Student: Which surface does this nanobody cover on its target, an HTH cro/C1-type domain-containing protein from Pyramidobacter?

Target: MLTVVRFERLRRDVSVKDLAARTGVDAGRYRNFERGDKYRKLNDAELEGVAKCLSIPREMFADAKGAPRMMA

Starting nanobody: EVQLQASGGGFVQPGGSLRLSCAASGALDSSAFVGWFRQAPGKEREFVSAIEFESGGSHYYADSVKGRFTISRDNSKNTVYLQMNSLRAEDTATYYCAWITLTPSGRYHIYWGQGTQVTVSS

Tutor: It covers the target's N-terminal stretch and first helix, including Leu2, Val4, Phe7, Glu8, Leu10 and Arg11, along with Met60 and the tail around Met71. The patch is largely hydrophobic, with charges mixed in. Every structure and binding outcome here is computed, not measured. Numbering is sequential along each chain, with no antibody scheme.

Student: In the binder's CDR3, Tyr108 touches target Val4, Phe7, Glu8, Met60 and Met71, and hydrogen-bonds to Glu8. What does Tyr108→Ile do?

Tutor: It is predicted to be very damaging, and no reliable complex emerges. Isoleucine is hydrophobic, but probably cannot replace the broad ring and its hydroxyl.

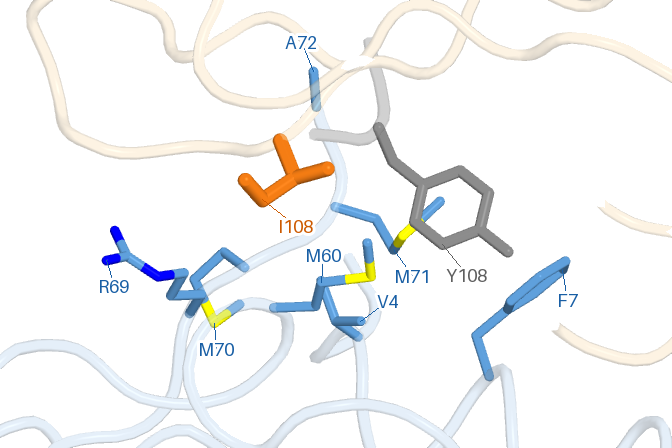
Tyr108→Ile near target Val4, Phe7, Met60 and Met71, with the old side chain gray, the new one orange and target residues blue. Each close-up shows one of several predicted models, with close polar atoms joined by dashes; some don't hold up in repeat predictions, and the text doesn't count them.

Student: Gly106, also in CDR3, only grazes target Met60. What about Gly106→Leu?

Tutor: Predicted affinity is higher, and this becomes the baseline. Leucine rests against target Pro57 and Met60, likely covering hydrophobic surface that glycine leaves open. The gain comes although binder Ile110 loses a backbone hydrogen bond to target Ala72.

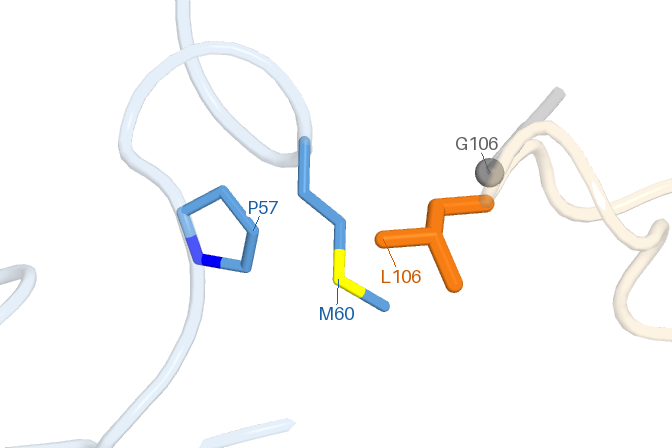
Gly106→Leu beside target Pro57 and Met60.

Student: How about Val34→Ile with Ile110→Leu? Val34 in CDR1 has no lasting target contact, while Ile110 in CDR3 meets target Met71 and Ala72.

Tutor: The variant ranks higher, and both mutations are kept. Ile34 still makes no steady contact, and Leu110 holds only Met71. The contacts don't explain the gain, and neither mutation can be credited alone.

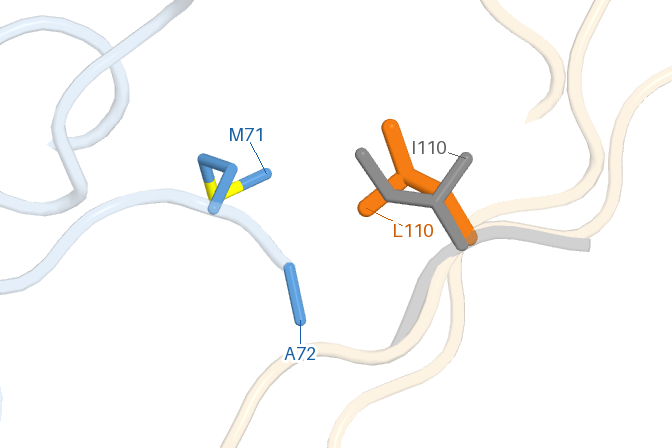
Ile110→Leu beside target Met71 and Ala72.

Student: Glu52 in CDR2 now just brushes target Arg11, and Leu110 lies against Met71. What of Glu52→Asp plus Leu110→Phe?

Tutor: This is a much poorer predicted binder, with no dependable placement. The shorter acid may fall short of Arg11, or the ring may crowd the target's tail.

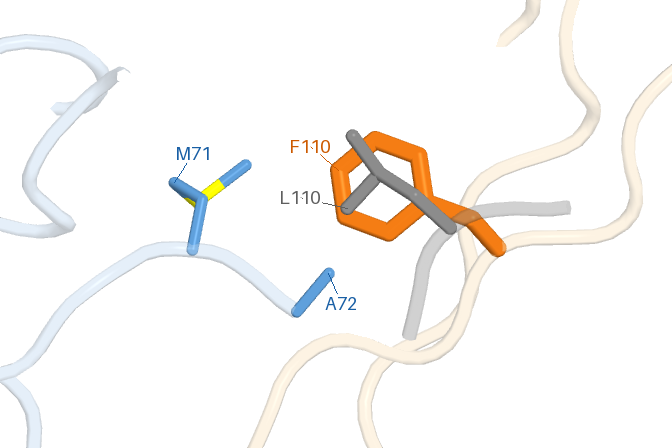
Leu110→Phe near target Met71 and Ala72.

Student: And Phe33→Met with Tyr108→Ser? Phe33 in CDR1 lies against target Phe7 and Arg11, and Tyr108 has its original contacts.

Tutor: Together they are predicted to diminish binding sharply, leaving the pose uncertain. Removing two rings plausibly strips much of the cover from target Phe7.

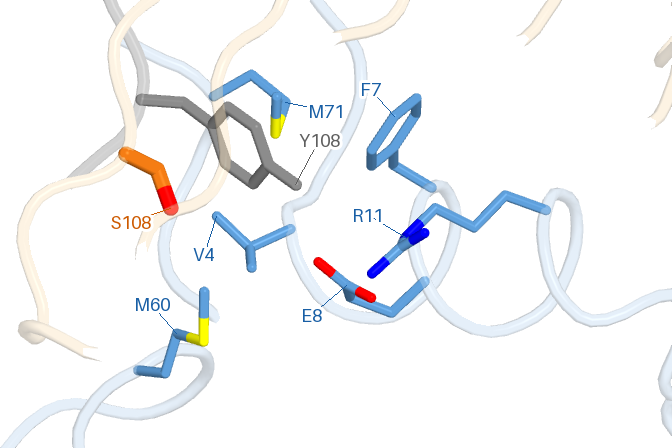
Tyr108→Ser near target Val4, Phe7, Glu8, Arg11, Met60 and Met71.

Student: What about Phe33→Trp, at that same Phe7 and Arg11 contact, with Asp29→Ser, where CDR1 has no steady contact?

Tutor: The pair is predicted to be advantageous and joins the baseline. Trp33 keeps both partners, Ser29 has none, and binder Arg107 stops touching target Arg69. A wider ring may better suit Phe7 and arginine's flat charged group, though its share of the gain is unknown.

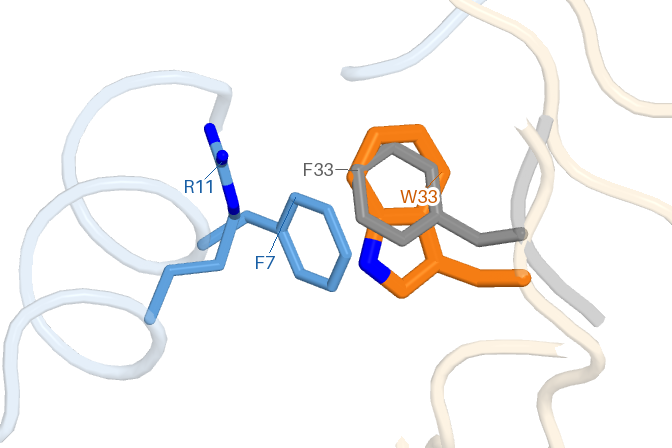
Phe33→Trp beside target Phe7 and Arg11.

Student: Trp33 and Tyr108 both touch target Phe7. What happens with Trp33→Asp and Tyr108→Ile?

Tutor: The variant ranks far lower and has no convincing pose. Ile108 is very damaging alone in the starting design, so this says little about aspartate.

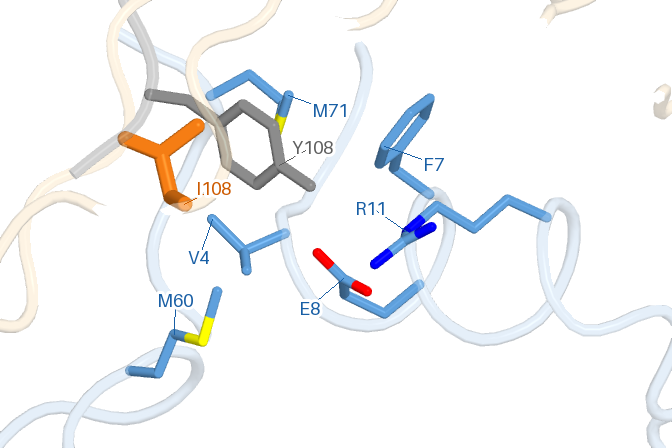
Tyr108→Ile near target Val4, Phe7, Glu8, Arg11, Met60 and Met71.

Student: Leu106 covers target Pro57 and Met60, and Tyr108 spans the first helix, Met60 and Met71. How do Leu106→Tyr and Tyr108→His fare?

Tutor: Predicted affinity is much lower. Tyr106 keeps both contacts, and His108 keeps the Glu8 hydrogen bond and every partner but Met60. Binder Arg107 again touches target Arg69. That like-charge contact or histidine's smaller, more polar ring may contribute.

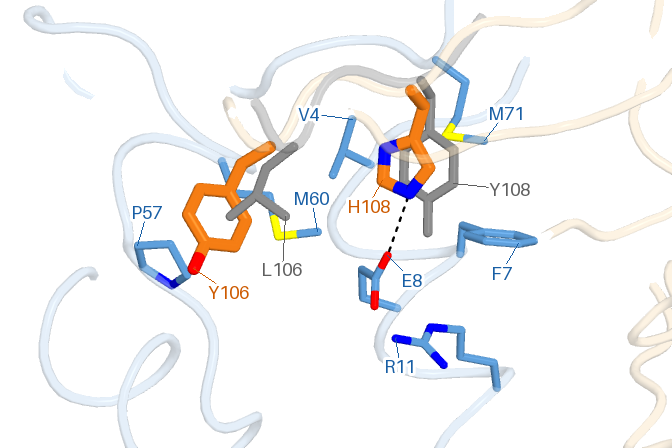
Tyr108→His and Leu106→Tyr near target Phe7, Glu8, Pro57, Met60 and Met71.

Student: Neither Glu54 nor Ser55 in the binder's CDR2 steadily touches the target. What do Glu54→Arg and Ser55→Gly do?

Tutor: They are predicted to boost binding and enter the baseline. Neither new residue makes a lasting contact, but binder Tyr108 gains a hydrogen bond to target Arg11. The effect may be indirect, through loop shape or charge.

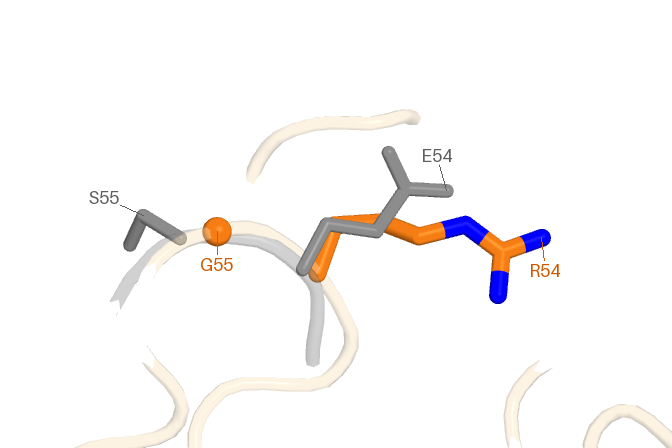
Glu54→Arg and Ser55→Gly, with no target residue close enough to draw.

Student: Tyr108 now touches target Val4, Phe7, Glu8 and Met71, hydrogen-bonding to Glu8 and Arg11. Leu110 touches Met71. What about Tyr108→Gly with Leu110→Trp?

Tutor: That is predicted to be highly damaging, and the nanobody docks differently. Gly108 skims target Glu48, while Trp110 meets Pro57, Glu59 and Met60, hydrogen-bonding to Glu59. These contacts apparently cannot replace the hold on the first helix.

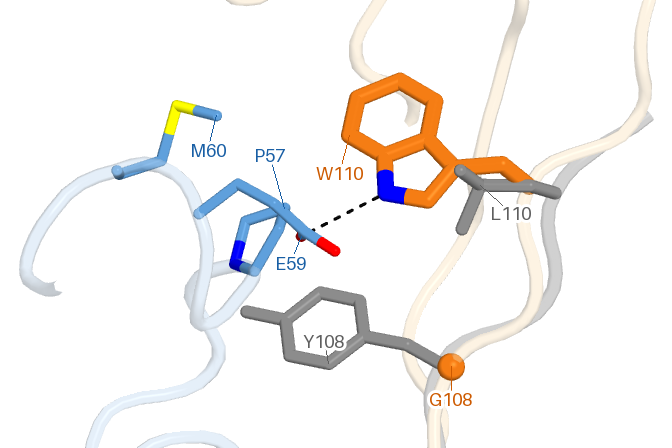
Tyr108→Gly and Leu110→Trp near target Pro57, Glu59 and Met60, with the earlier binder overlaid.

Student: And Ile100→Leu, where CDR3 grazes target Met71, with Tyr108→Arg at the Glu8 and Arg11 contact?

Tutor: The variant is a far poorer predicted binder, with an altered pose. Leu100 touches target Pro57, and Arg108 finds no steady partner. Arginine could in principle pair with Glu8, but may be repelled by Arg11 and fit poorly against the hydrophobic residues.

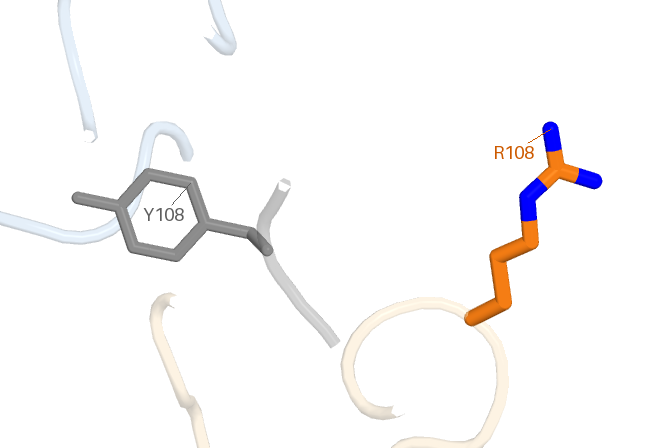
Tyr108→Arg with the earlier binder overlaid and no target residue close enough to draw.

Student: Both Tyr108 and Leu110 touch target Met71. What comes of Tyr108→Gly with Leu110→Phe?

Tutor: Predicted affinity falls steeply, and no trustworthy pose remains. Glycine presumably leaves a gap that a ring two positions along cannot fill.

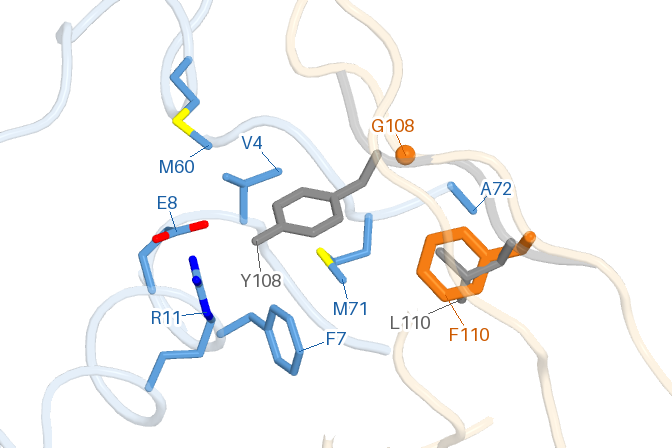
Tyr108→Gly and Leu110→Phe near target Phe7, Glu8, Met71 and Ala72, overlaid on the earlier design's pose.

Student: What about Trp33→Tyr, against target Phe7 and Arg11, with Leu110→Ile, against Met71?

Tutor: It ranks much lower. Tyr33 touches Phe7 and hydrogen-bonds to Arg11, Ile110 reaches Met71 and Ala72, and binder Arg107 bonds to the target's Glu59 backbone. However, binder Tyr60 loses Phe7, and Tyr108 loses its Arg11 bond. Those losses may outweigh the additions.

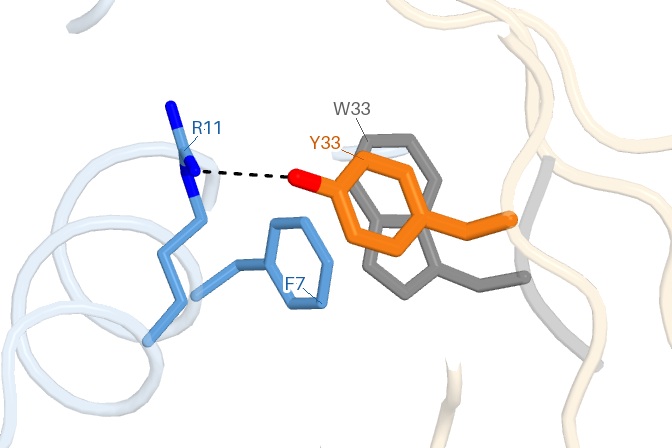
Trp33→Tyr beside target Phe7 and Arg11.

Student: Tyr108 lies on the target's first helix and Leu110 on Met71. How does Tyr108→Trp with Leu110→His do?

Tutor: It is predicted to diminish binding greatly. The nanobody shifts, placing Trp108 against target Ala51, Ser55, Ile56 and Pro57, with a hydrogen bond to the Ile56 backbone. His110 bonds to target Glu59. The pair seems to suit the original site poorly.

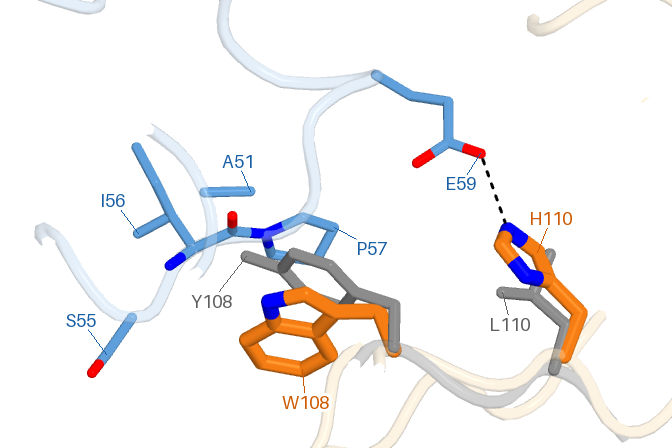
Tyr108→Trp and Leu110→His near target Ala51, Ser55, Ile56, Pro57 and Glu59, with the earlier binder overlaid.

Student: And Tyr108→Trp at that helix contact, paired with Leu106→Tyr over target Pro57 and Met60?

Tutor: Predicted affinity is far lower. Trp108 touches target Phe7, Glu8, Arg11 and Met71 and bonds to Glu8, while Tyr106 only skims Met60. Binder Ile100 gains Phe7 as Tyr60 loses it. The bulkier rings may disturb the fit.

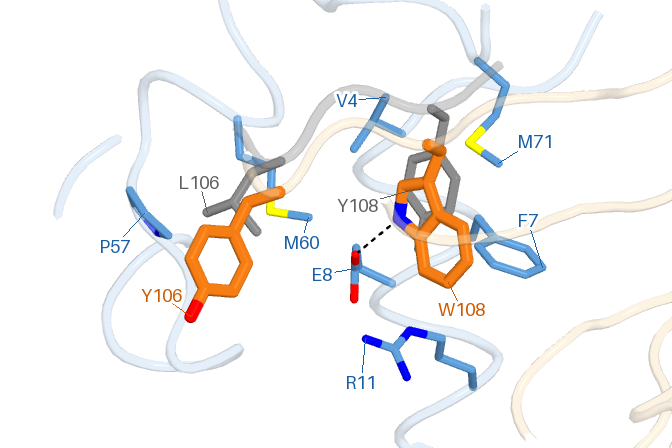
Tyr108→Trp and Leu106→Tyr near target Phe7, Glu8, Arg11, Pro57 and Met60.

Student: What does Tyr108→Trp do alone, where tyrosine bonds to target Glu8 and Arg11?

Tutor: It is predicted to be strongly damaging. Tryptophan touches target Val4, Phe7, Glu8, Arg11 and Met71 but bonds only to Glu8, and binder Phe47 loses target Leu10. Tyrosine's hydroxyl can both donate and accept hydrogen bonds, whereas the indole NH only donates. That and the different shape may explain the drop.

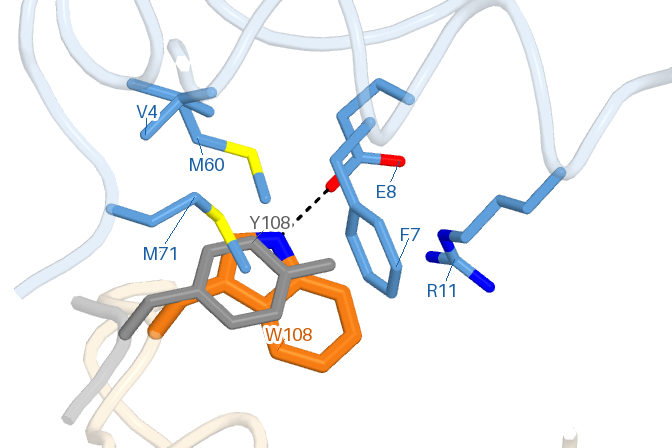
Tyr108→Trp beside target Val4, Phe7, Glu8, Arg11, Met60 and Met71.

Student: How about Leu106→Phe, over target Pro57 and Met60, with Tyr108→His on the first helix?

Tutor: The variant ranks far lower, and its placement is unreliable. Both variants with His108 fare badly, which casts suspicion on histidine, but both also put a ring at 106.

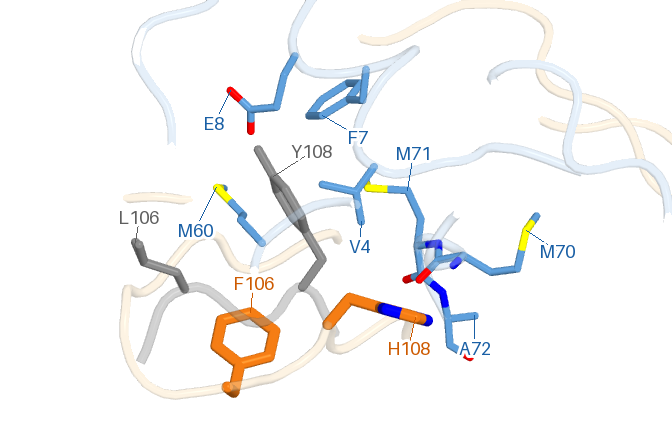
Tyr108→His and Leu106→Phe near target Val4, Phe7, Glu8, Met60 and Met71, overlaid on the earlier design's pose.

Student: Trp33 covers target Phe7 and Arg11, and Leu110 touches Met71. What about Trp33→Glu with Leu110→Val?

Tutor: This is a much poorer predicted binder. Glu33 forms a salt bridge with Arg11 but leaves Phe7, and Val110 keeps Met71. Binder Ile100 picks up Phe7 while Tyr60 loses it. The charge pair probably cannot repay the lost aromatic cover, though valine may share the blame.

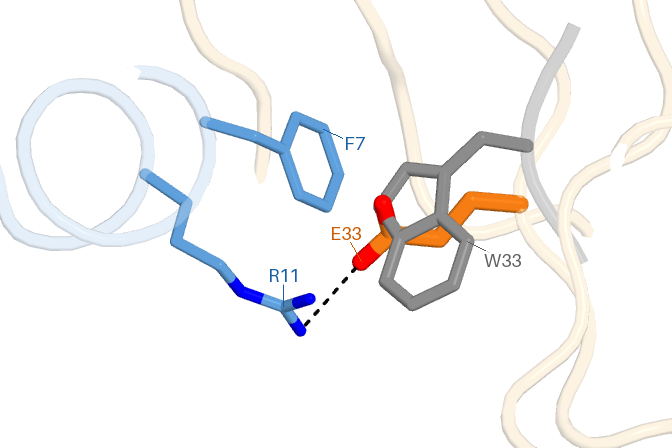
Trp33→Glu beside target Phe7 and Arg11.

Student: And Tyr108→Asn, where the ring meets target Val4, Phe7 and Met71 and the hydroxyl bonds to Glu8 and Arg11?

Tutor: It is predicted to diminish binding severely, with no credible pose. Asparagine can hydrogen-bond, but is likely too short and polar to fill this site.

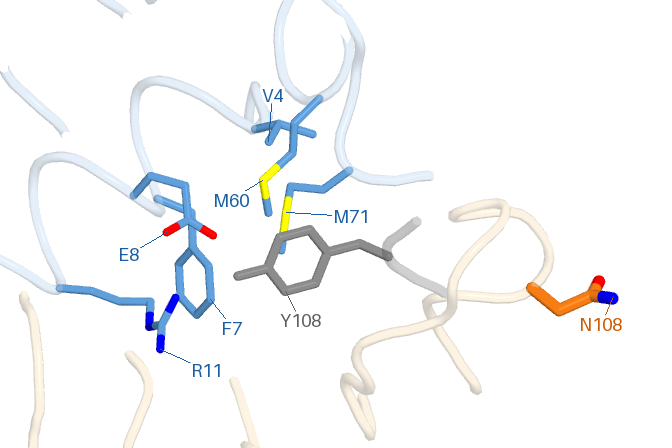
Tyr108→Asn near target Val4, Phe7, Glu8, Arg11, Met60 and Met71, overlaid on the earlier design's pose.

Student: Which design ranks highest overall?

Tutor: The baseline carrying Asp29→Ser, Phe33→Trp, Val34→Ile, Glu54→Arg, Ser55→Gly, Gly106→Leu and Ile110→Leu. It is a far better predicted binder than the start, and its interface is modelled with confidence.

Final nanobody: EVQLQASGGGFVQPGGSLRLSCAASGALSSSAWIGWFRQAPGKEREFVSAIEFRGGGSHYYADSVKGRFTISRDNSKNTVYLQMNSLRAEDTATYYCAWITLTPSLRYHLYWGQGTQVTVSS

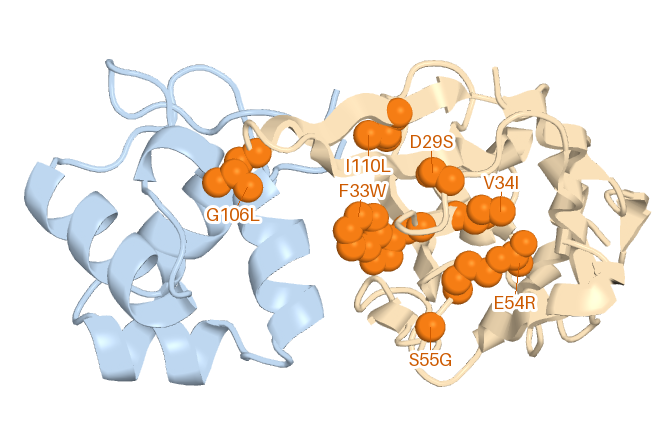
The final complex, with the target pale blue, the binder pale orange and side chains that differ from the start as orange spheres.

Student: What does this target want from a binder?

Tutor: The predictions favor tyrosine at binder position 108, with its ring against target Val4, Phe7 and Met71 and hydrogen bonds to Glu8 and Arg11. Every variant replacing it ranks far lower, including isoleucine, tryptophan and asparagine alone.

They also favor leucine at 106 over target Pro57 and Met60 and, on evidence from paired mutations, tryptophan at 33 over Phe7 and Arg11 and leucine at 110 against Met71. Binder Phe37, Phe47, Ala50, Tyr60 and Leu102 add hydrophobic cover on target Leu2, Phe7, Leu10 and Met60, though no variant tests them.

Above all, the predictions argue against replacing Tyr108. More tentatively, they disfavor rings at 106 or 110, and trading aromatic cover at 33 for a salt bridge.